Student: What is the target, and where does the binder sit?

Tutor: It is a DUF2771 family protein from Streptomyces, or possibly one domain of it. The site combines strands, loops and a short helix.

Student: Here is the target sequence: MTVAFLSGTRRRATAAVAVVGAGLLTLTACEKPTPVATLTIGTESVNTEAACYNDGKPLAKDVYDACMKETGKTLEVDPDLPLRIGVDPAIAENGWVLGVEGSLSNEAEESKKTYQSVNSRAFFPPGGQDKLRLQVVEVKNQQPVGVWQFQLKKKG

And the starting design, a 68-residue minibinder: VRILIKFLDSGNEEELLLFLRENEDLFRYFIEALKENGDDGDESFIFMFIFIIRIRRKFREFIRRRQQ

Predicted structure:
């Protein structure tokens, strides 16, 4: 303030440009989007950017391990309605698998689809817990390159 | 059913069969839900994988209870 005040118009103009520039840079600095994964059930949906992603390159093991323990956005699931998994083309291009509570199937083939339906009755068998974490894991050359985290909560 | 047995195979078929009988409601639920998937093999595999993860703890407890 004091120094800018001494230079008058020139410092005010510089400060105004800096404020606008800082505002634009702030918006740009928030703009490092990852590919998006979406869950849809009935009329409800949630989408998210990756919990971890390295521009489509393999994740470091410590980054992957930490990321797989995260909890994503919550979607309430009616077991009588199909869950629909949608992924951006970049995810499907390399291929992806599902994780359940951080566990991947060693026998799962990666999906190259941008869309997959799941029978939601699998998530909440009788006598089980009413919540679970669900992951979409992008895989290239048998190495994880991105993780998308969700939490499913049994409706009702 | 065959796929479920394969994933839960602990090397003791008798215990698996007894688990299925004691938990008939659970496996009836599984079988009826699986029929809703129709011909989509990917959806059926994913369904079975998720179901196995969700019941694995119950199976381990069943085995532990029988070993005491």
């Amino acid at each position: 303030m004091t120094v800018a005040f001494l230079s008058g118009t020139r410092r005010r103009a510089t400060a105004a440009v800096a404020v606008v520039g800082a505002g634009l840079l702030t918006l740009t600095a928030c703009e490092k989007p990852t590919p998006v994964a979406t869950l849809t059930i009935g009329t409800e949906s949630v989408n998210t950017e990756a919990a971890c992603y390295n521009d489509g390159k393999p994740l470091a093991k410590d980054v992957y391990d930490a990321c797989m323990k995260e909890t994503g956005k919550t979607l309430e699931v009616d077991p009588d309605l199909p869950l629909r998994i949608g992924v951006d083309p970049a995810i499907a291009e390399n291929g992806w698998v599902l994780g359940v509570e951080g566990s991947l199937s060693n026998e799962a083939e990666e999906s190259k689809k941008t869309y997959q339906s799941v029978n939601s009755r699998a998530f909440f068998p009788p006598g089980g817990q009413d919540k679970l974490r669900l992951q979409v894991v992008e895989v290239k050359n048998q190495q994880p390159v991105g993780v998308w985290q969700f939490q499913l909560k049994k409706k009702g | 059913v065959r796929i479920l047995i394969k994933f839960l195979d602990s090397g003791n078929e008798e215990e698996l069969l007894l688990f299925l009988r004691e938990n008939e409601d659970l496996f009836r639920y599984f079988i009826e839900a699986l029929k809703e998937n129709g011909d989509d093999g990917d959806e059926s595999f994913i369904f079975m994988f998720i179901f196995i993860i969700r019941i694995r703890r119950k199976f381990r407890e069943f085995i532990r209870r029988r070993q005491q």

How should I read the results?

Tutor: All structures and binding effects here are inferred by computation, not observed. Residues we discuss numbered up to 68 are the binder's, and higher numbers are the target's. The binder's second helix lies near target Arg121 and Pro125, while its third runs past Val118 and the loop around Ser105.

Student: What does Y29F/E43D do?

Tutor: Tyr29 hydrogen-bonds to the Arg121 backbone and rests against Pro125 and Pro126. Glu43 lies along Ser117 and Val118, bonding to the Asn119 backbone. The variant is expected to be a much weaker binder, with no reliable placement. Losing the hydroxyl or shortening the acid could each break a backbone bond.

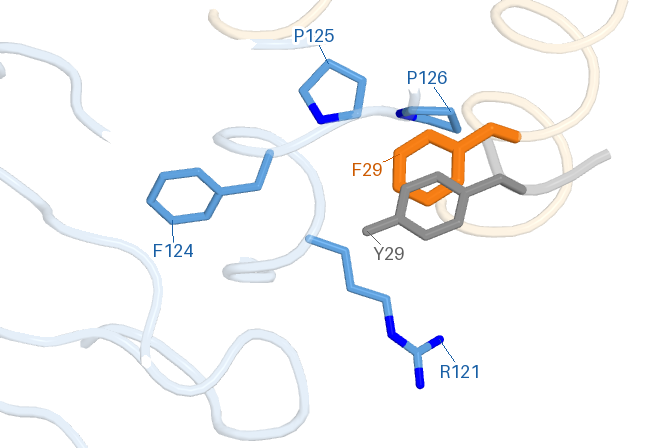
Y29F near Arg121, Pro125 and Pro126, with the old side chain gray, the new one orange and target residues blue. In every panel, a dashed line is a polar contact in that particular model; some don't hold up in repeat predictions, and the text doesn't count them.

Student: And F45R/R54F?

Tutor: Phe45, in the third helix, touches Glu107 and Ala108, while Arg54 bonds to the Phe123 and Gln129 backbones. The pair is computed to be favorable and is carried forward. Arg45 forms a salt bridge with Glu109, and Phe54 meets Val100, Phe123 and Pro125. Charge seems to suit the acidic loop and a ring the nonpolar patch, though neither substitution is isolated.

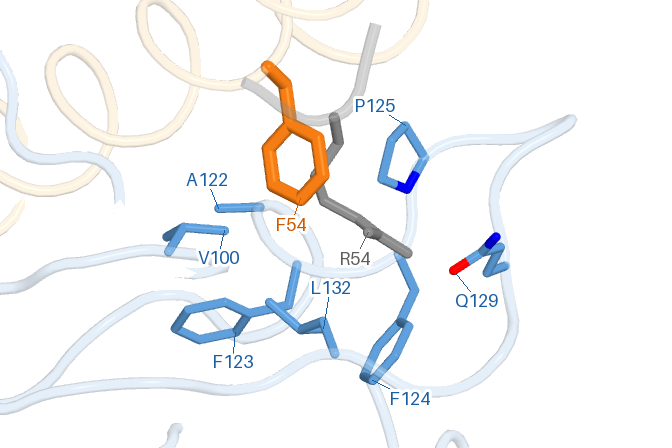
R54F beside Val100, Phe123 and Pro125.

Student: What about K6N, in the first helix?

Tutor: Lys6 only grazes Glu107. Predicted binding is essentially unchanged, so Lys6 stays. Asn6 makes no lasting contact, suggesting this position is peripheral.

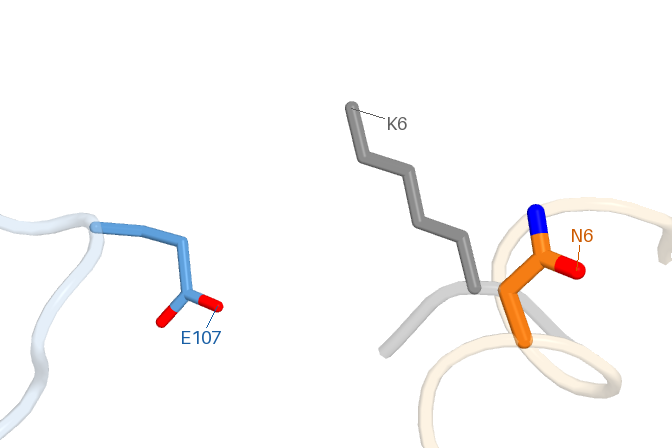
K6N near Glu107.

Student: What happens with A33W?

Tutor: Ala33, in the second helix, sits against Arg121, and its backbone bonds to Asn119. The substitution is computed to be strongly unfavorable, and no dependable complex emerges. So close an approach probably leaves no room for tryptophan.

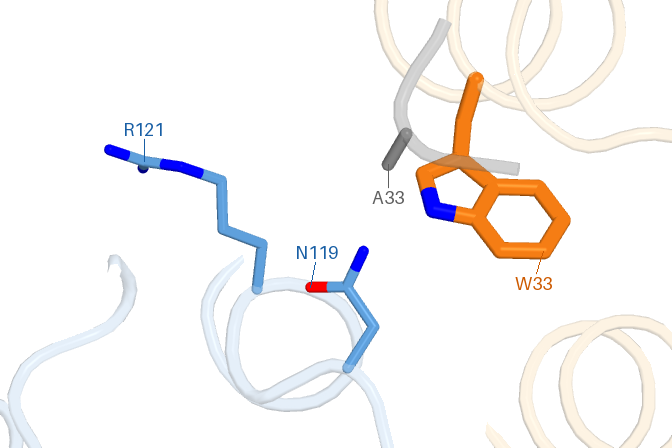
A33W beside Asn119 and Arg121.

Student: And E43L?

Tutor: It replaces the glutamate that reaches past Ser117 and Val118 to the Asn119 backbone. A much weaker binder is expected, with its position uncertain. Leucine's side chain cannot hydrogen-bond, which may leave that backbone without a partner.

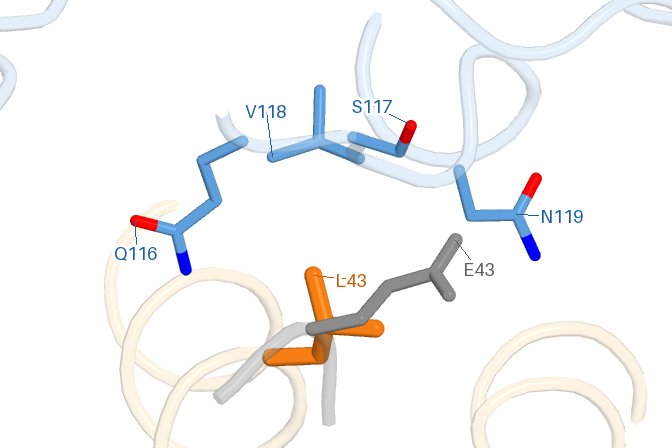
E43L beside Ser117, Val118 and Asn119.

Student: How does F7L/Y29H/E43N/F54L fare?

Tutor: Phe7 touches Glu107, Tyr29 now bonds to both the Arg121 and Phe124 backbones, Glu43 holds Asn119, and Phe54 covers the nonpolar patch. Together they are computed to be very unfavorable. Leu7 loses contact, His29 loses Phe124 and Leu54 loses Pro125. Asn43 keeps the backbone bond but leaves Ser117. These smaller side chains may simply cover too little.

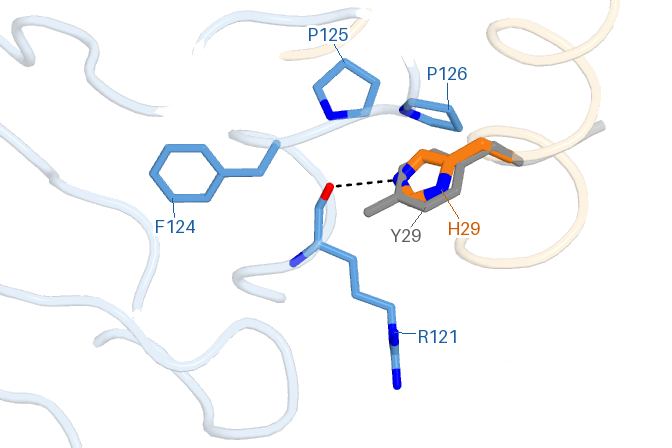
Y29H near Arg121, Phe124, Pro125 and Pro126.

Student: What about V1S, at the binder's tip?

Tutor: Val1 has no regular contact with the target. The variant is expected to be a stronger binder and becomes the best design so far. Ser1 stays clear too. Elsewhere Ile46 gains Leu98 while other contacts fade, so the interface offers no clear explanation.

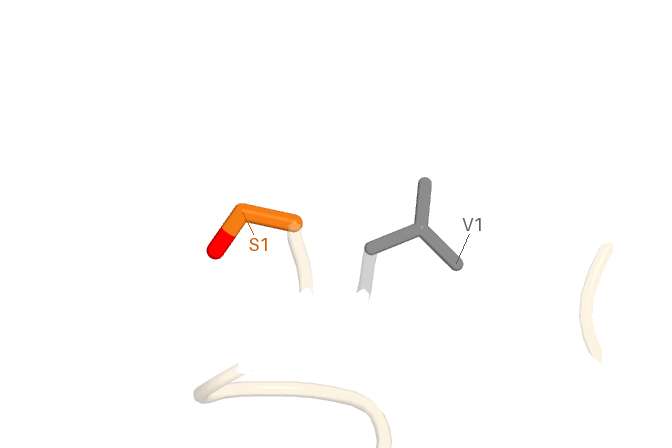
V1S, with no target residue close enough to draw.

Student: And L26E/I46S?

Tutor: Leu26 leans on Pro125, and Ile46 sits among Leu98, Gln116 and Val118. This pair is computed to be highly unfavorable, leaving the binder without a trustworthy placement. Both substitutions put polar groups against largely nonpolar surface, so either could be responsible.

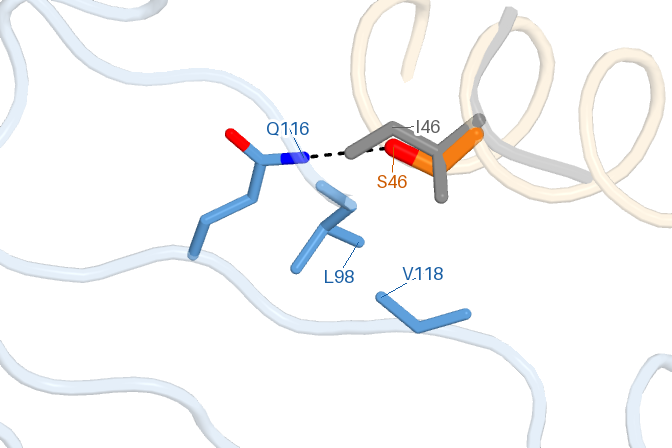
I46S near Leu98, Gln116 and Val118.

Student: What does reversing a charge with E43R do?

Tutor: Glu43 still touches Ser117 and Val118 and bonds to Asn119. The variant is expected to bind far more weakly. Arg43 bonds to Ser117 instead, and binder Asp40 loses Lys113 and Gln116. Arginine donates hydrogen bonds, whereas the Asn119 backbone probably needs an acceptor here.

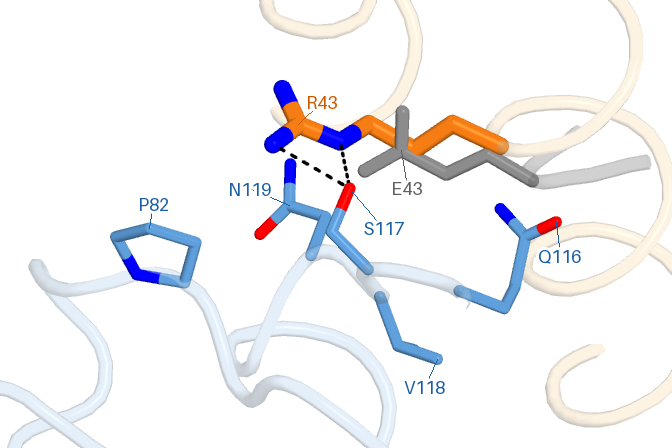
E43R beside Gln116, Ser117, Val118 and Asn119.

Student: And E36N/F49W?

Tutor: Glu36 forms a salt bridge with Arg121, and Phe49 touches Leu98, Val100, Leu104 and Ser105. The computed effect is neutral, and the pair is not kept. Asn36 loses contact and Trp49 retains only Ser105, so the original contacts may be dispensable.

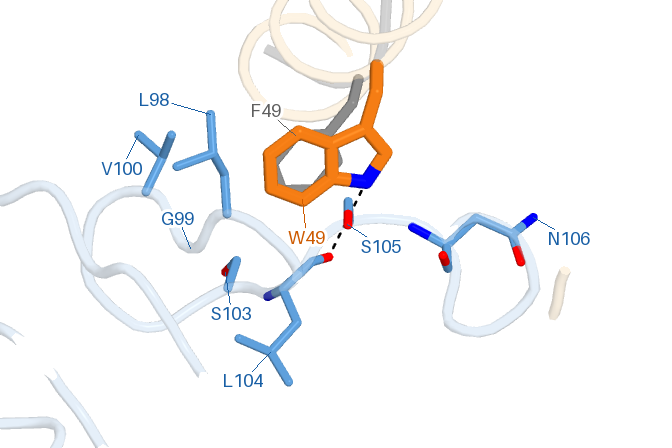
F49W near Leu98, Val100, Leu104 and Ser105.

Student: What comes of E36L/D40N/I46Y/I53Q?

Tutor: Glu36 pairs with Arg121, and Asp40, in a loop, with Lys113 and Gln116. Ile46 meets Leu98, Gln116 and Val118, while Ile53 brushes Val100 and Ser103. A weaker binder is expected. Tyr46 keeps the same neighbors and Gln53 skims Ser103, but Leu36 and Asn40 cannot form salt bridges. Lost charge pairing is plausible, though Tyr29 also loses Phe124.

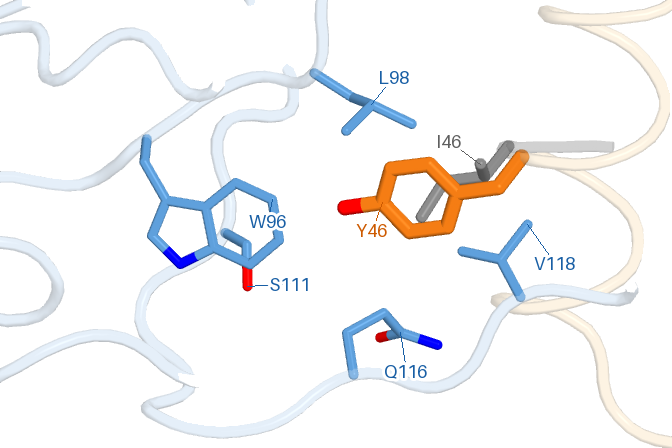
I46Y beside Leu98, Gln116 and Val118.

Student: What about E43L now that the design carries Ser1?

Tutor: Glu43 has the same partners, Ser117, Val118 and Asn119. The substitution is again computed to be strongly unfavorable, with no settled placement. The apparent need for a hydrogen-bond acceptor persists.

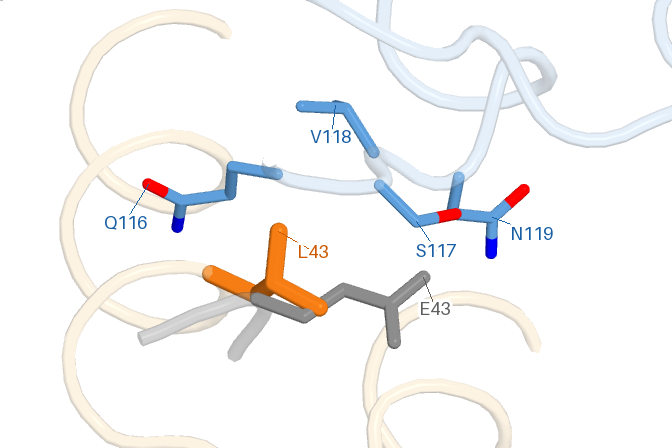
E43L near Gln116, Ser117, Val118 and Asn119.

Student: And D25S/A33K/E43Y/I46L?

Tutor: Asp25 just reaches Pro126, Ala33 and Glu43 both bond to Asn119, and Ile46 lies over Leu98 and Val118. The variant is expected to be a far weaker binder, and its arrangement is unresolved. Crowding at 33 and the loss of Glu43 would fit earlier variants, but their effects cannot be separated.

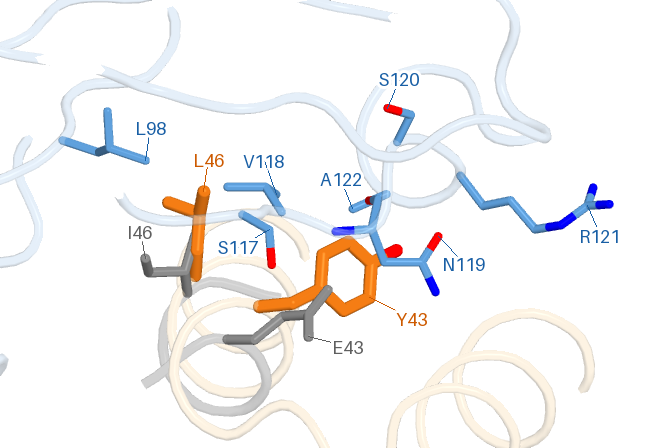
E43Y and I46L near Leu98, Val118 and Asn119, with the variant laid onto the earlier design's pose.

Student: How about E43G/F47L?

Tutor: Glu43 bonds to Asn119, and Phe47 touches Asn119 and Ala122. The pair is computed to be unfavorable. Leu47 keeps both neighbors, but Gly43 only skims Gln116 and Ser117, and binder Asn37 also loses its bond to Asn119. Glycine offers no side-chain acceptor and may loosen the helix.

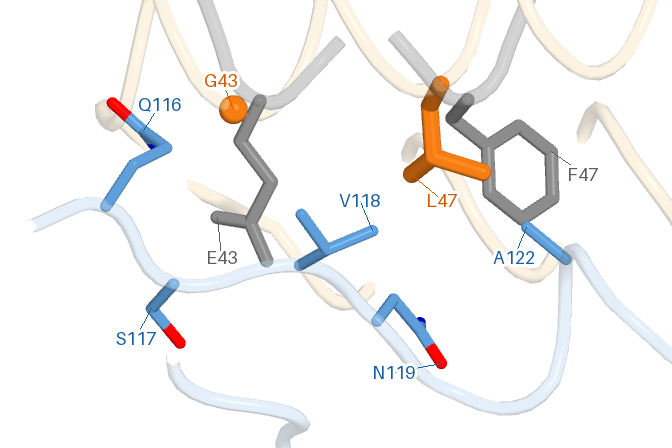
E43G and F47L near Ser117, Asn119 and Ala122.

Student: What does F49E do?

Tutor: Phe49 lies against Leu98, Val100, Leu104 and Ser105. The variant is expected to be a stronger binder and is carried forward. Glu49 touches Ser105 and Ala108 and bonds to the Glu109 backbone, as Arg45 now does too. Even in an acidic loop, backbone NH groups can welcome a carboxylate, which may explain the gain.

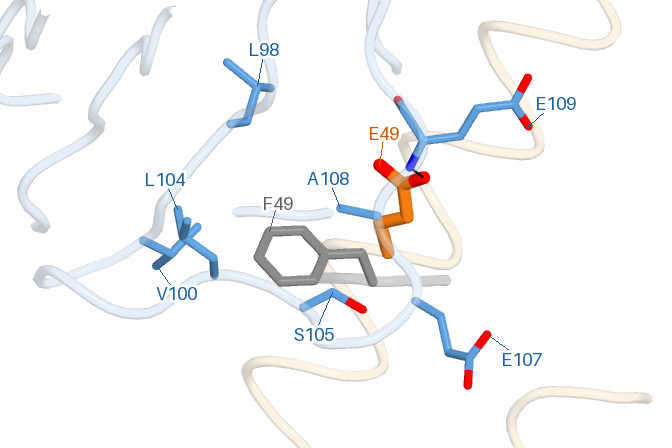
F49E near Ser105, Ala108 and Glu109.

Student: And D40N/I53V?

Tutor: Asp40 pairs with Lys113 and bonds to Gln116, while Ile53 now touches Val100, Ser103, Leu104 and Ser105. This is computed to be unfavorable. Val53 gives up only Val100, but Asn40 loses the salt bridge and hardly reaches Gln116. The missing charge is the likelier cause.

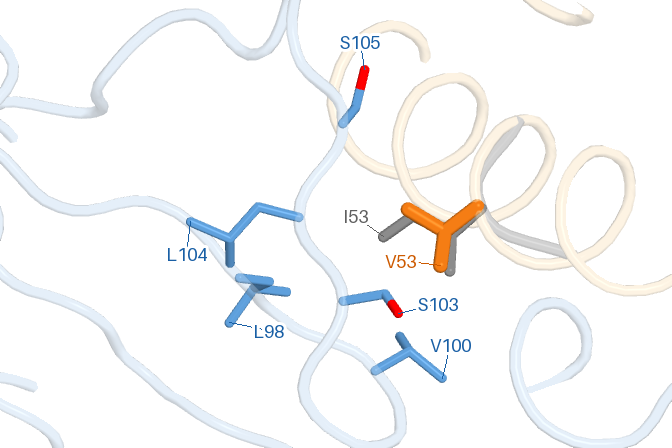
I53V near Val100, Ser103, Leu104 and Ser105.

Student: What about L26F/F30Y/I53V/F62W?

Tutor: Leu26 touches Pro125, Phe30 touches Ala122 and Pro125, Ile53 lies along the Ser105 loop, and Phe62 is off the interface. A stronger binder is expected, and all four are kept. Phe26 stays on Pro125, Val53 stays on the loop and Trp62 remains clear. Tyr30 adds a bond to the Ala122 backbone, a plausible contributor, though none is isolated. Valine's presence here strengthens the suspicion about D40N.

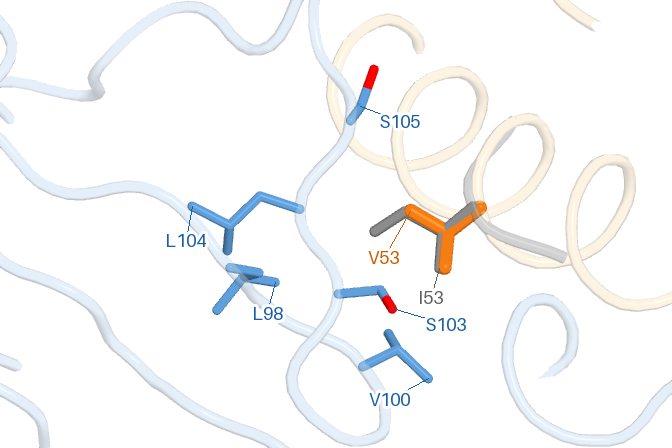
I53V beside Ser103, Leu104 and Ser105.

Student: And I52M?

Tutor: Ile52 has only a glancing contact with Ser105. The substitution is computed to be neutral and is not adopted. Met52 is just as marginal, so this position probably matters little.

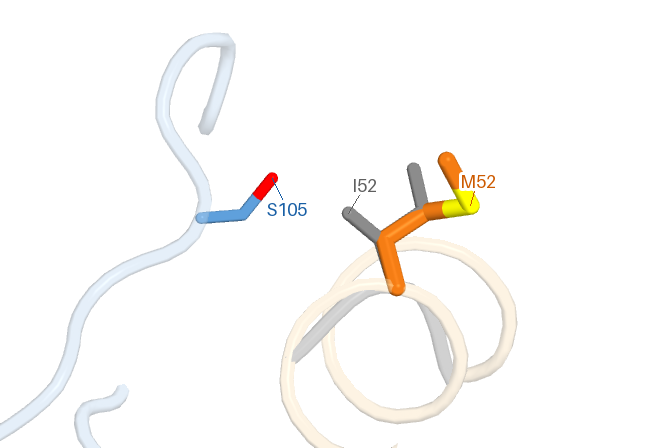
I52M near Ser105.

Student: What does R57M do?

Tutor: Arg57 rests against Glu101. Expected binding is about the same, so arginine stays. Met57 only brushes Val100 and Glu101. Arg57 forms no salt bridge there, which may be why its charge is expendable.

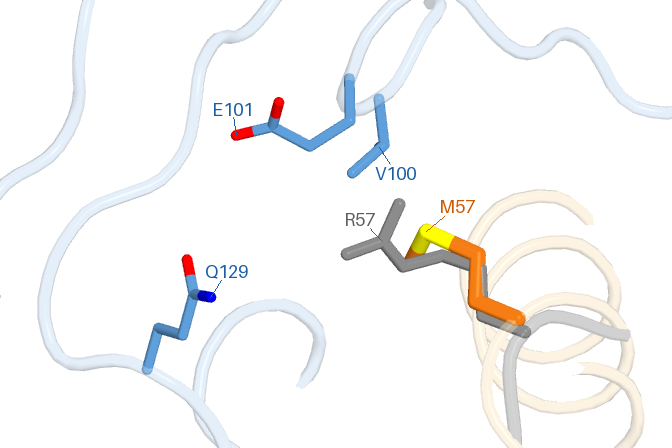
R57M near Val100 and Glu101.

Student: Which design is best overall?

Tutor: The one carrying V1S/L26F/F30Y/F45R/F49E/I53V/R54F/F62W. It is expected to be a much stronger binder than the start, with a confidently modelled interface.

Its sequence is: SRILIKFLDSGNEEELLLFLRENEDFFRYYIEALKENGDDGDESRIFMEIFIVFIRRKFREWIRRRQQ

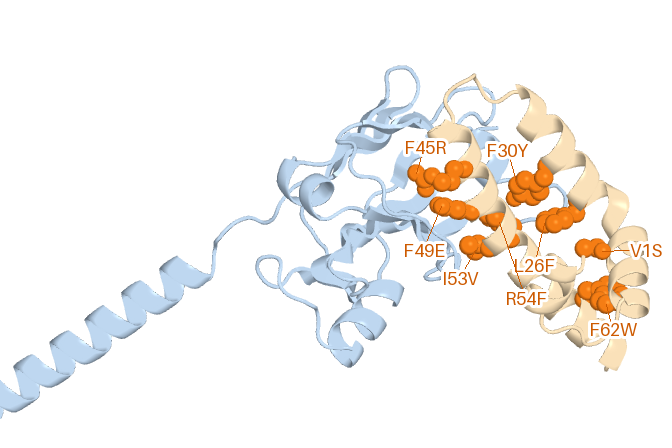
The final complex, with the target pale blue, the binder pale orange and side chains that differ from the start as orange spheres.

Student: So what does this target want from a binder?

Tutor: The predictions favor side chains that satisfy its exposed backbone. The clearest is glutamate at 43, whose reach and accepting group seem matched to target Asn119. Tyrosines at 29 and 30 bond to the backbone between Arg121 and Phe124, and Glu49 and Arg45 engage Glu109. Around these, the predictions favor aspartate at 40 facing Lys113, a small residue at 33, and nonpolar side chains at 26, 46 and 54 over Pro125, Val118 and Phe123, though much of that evidence comes from combined substitutions. Positions 6, 52 and 57 appear tolerant. The changes to avoid are replacing Glu43, adding bulk at 33 and, less certainly, neutralizing Asp40, altering Tyr29 or making 26 and 46 polar.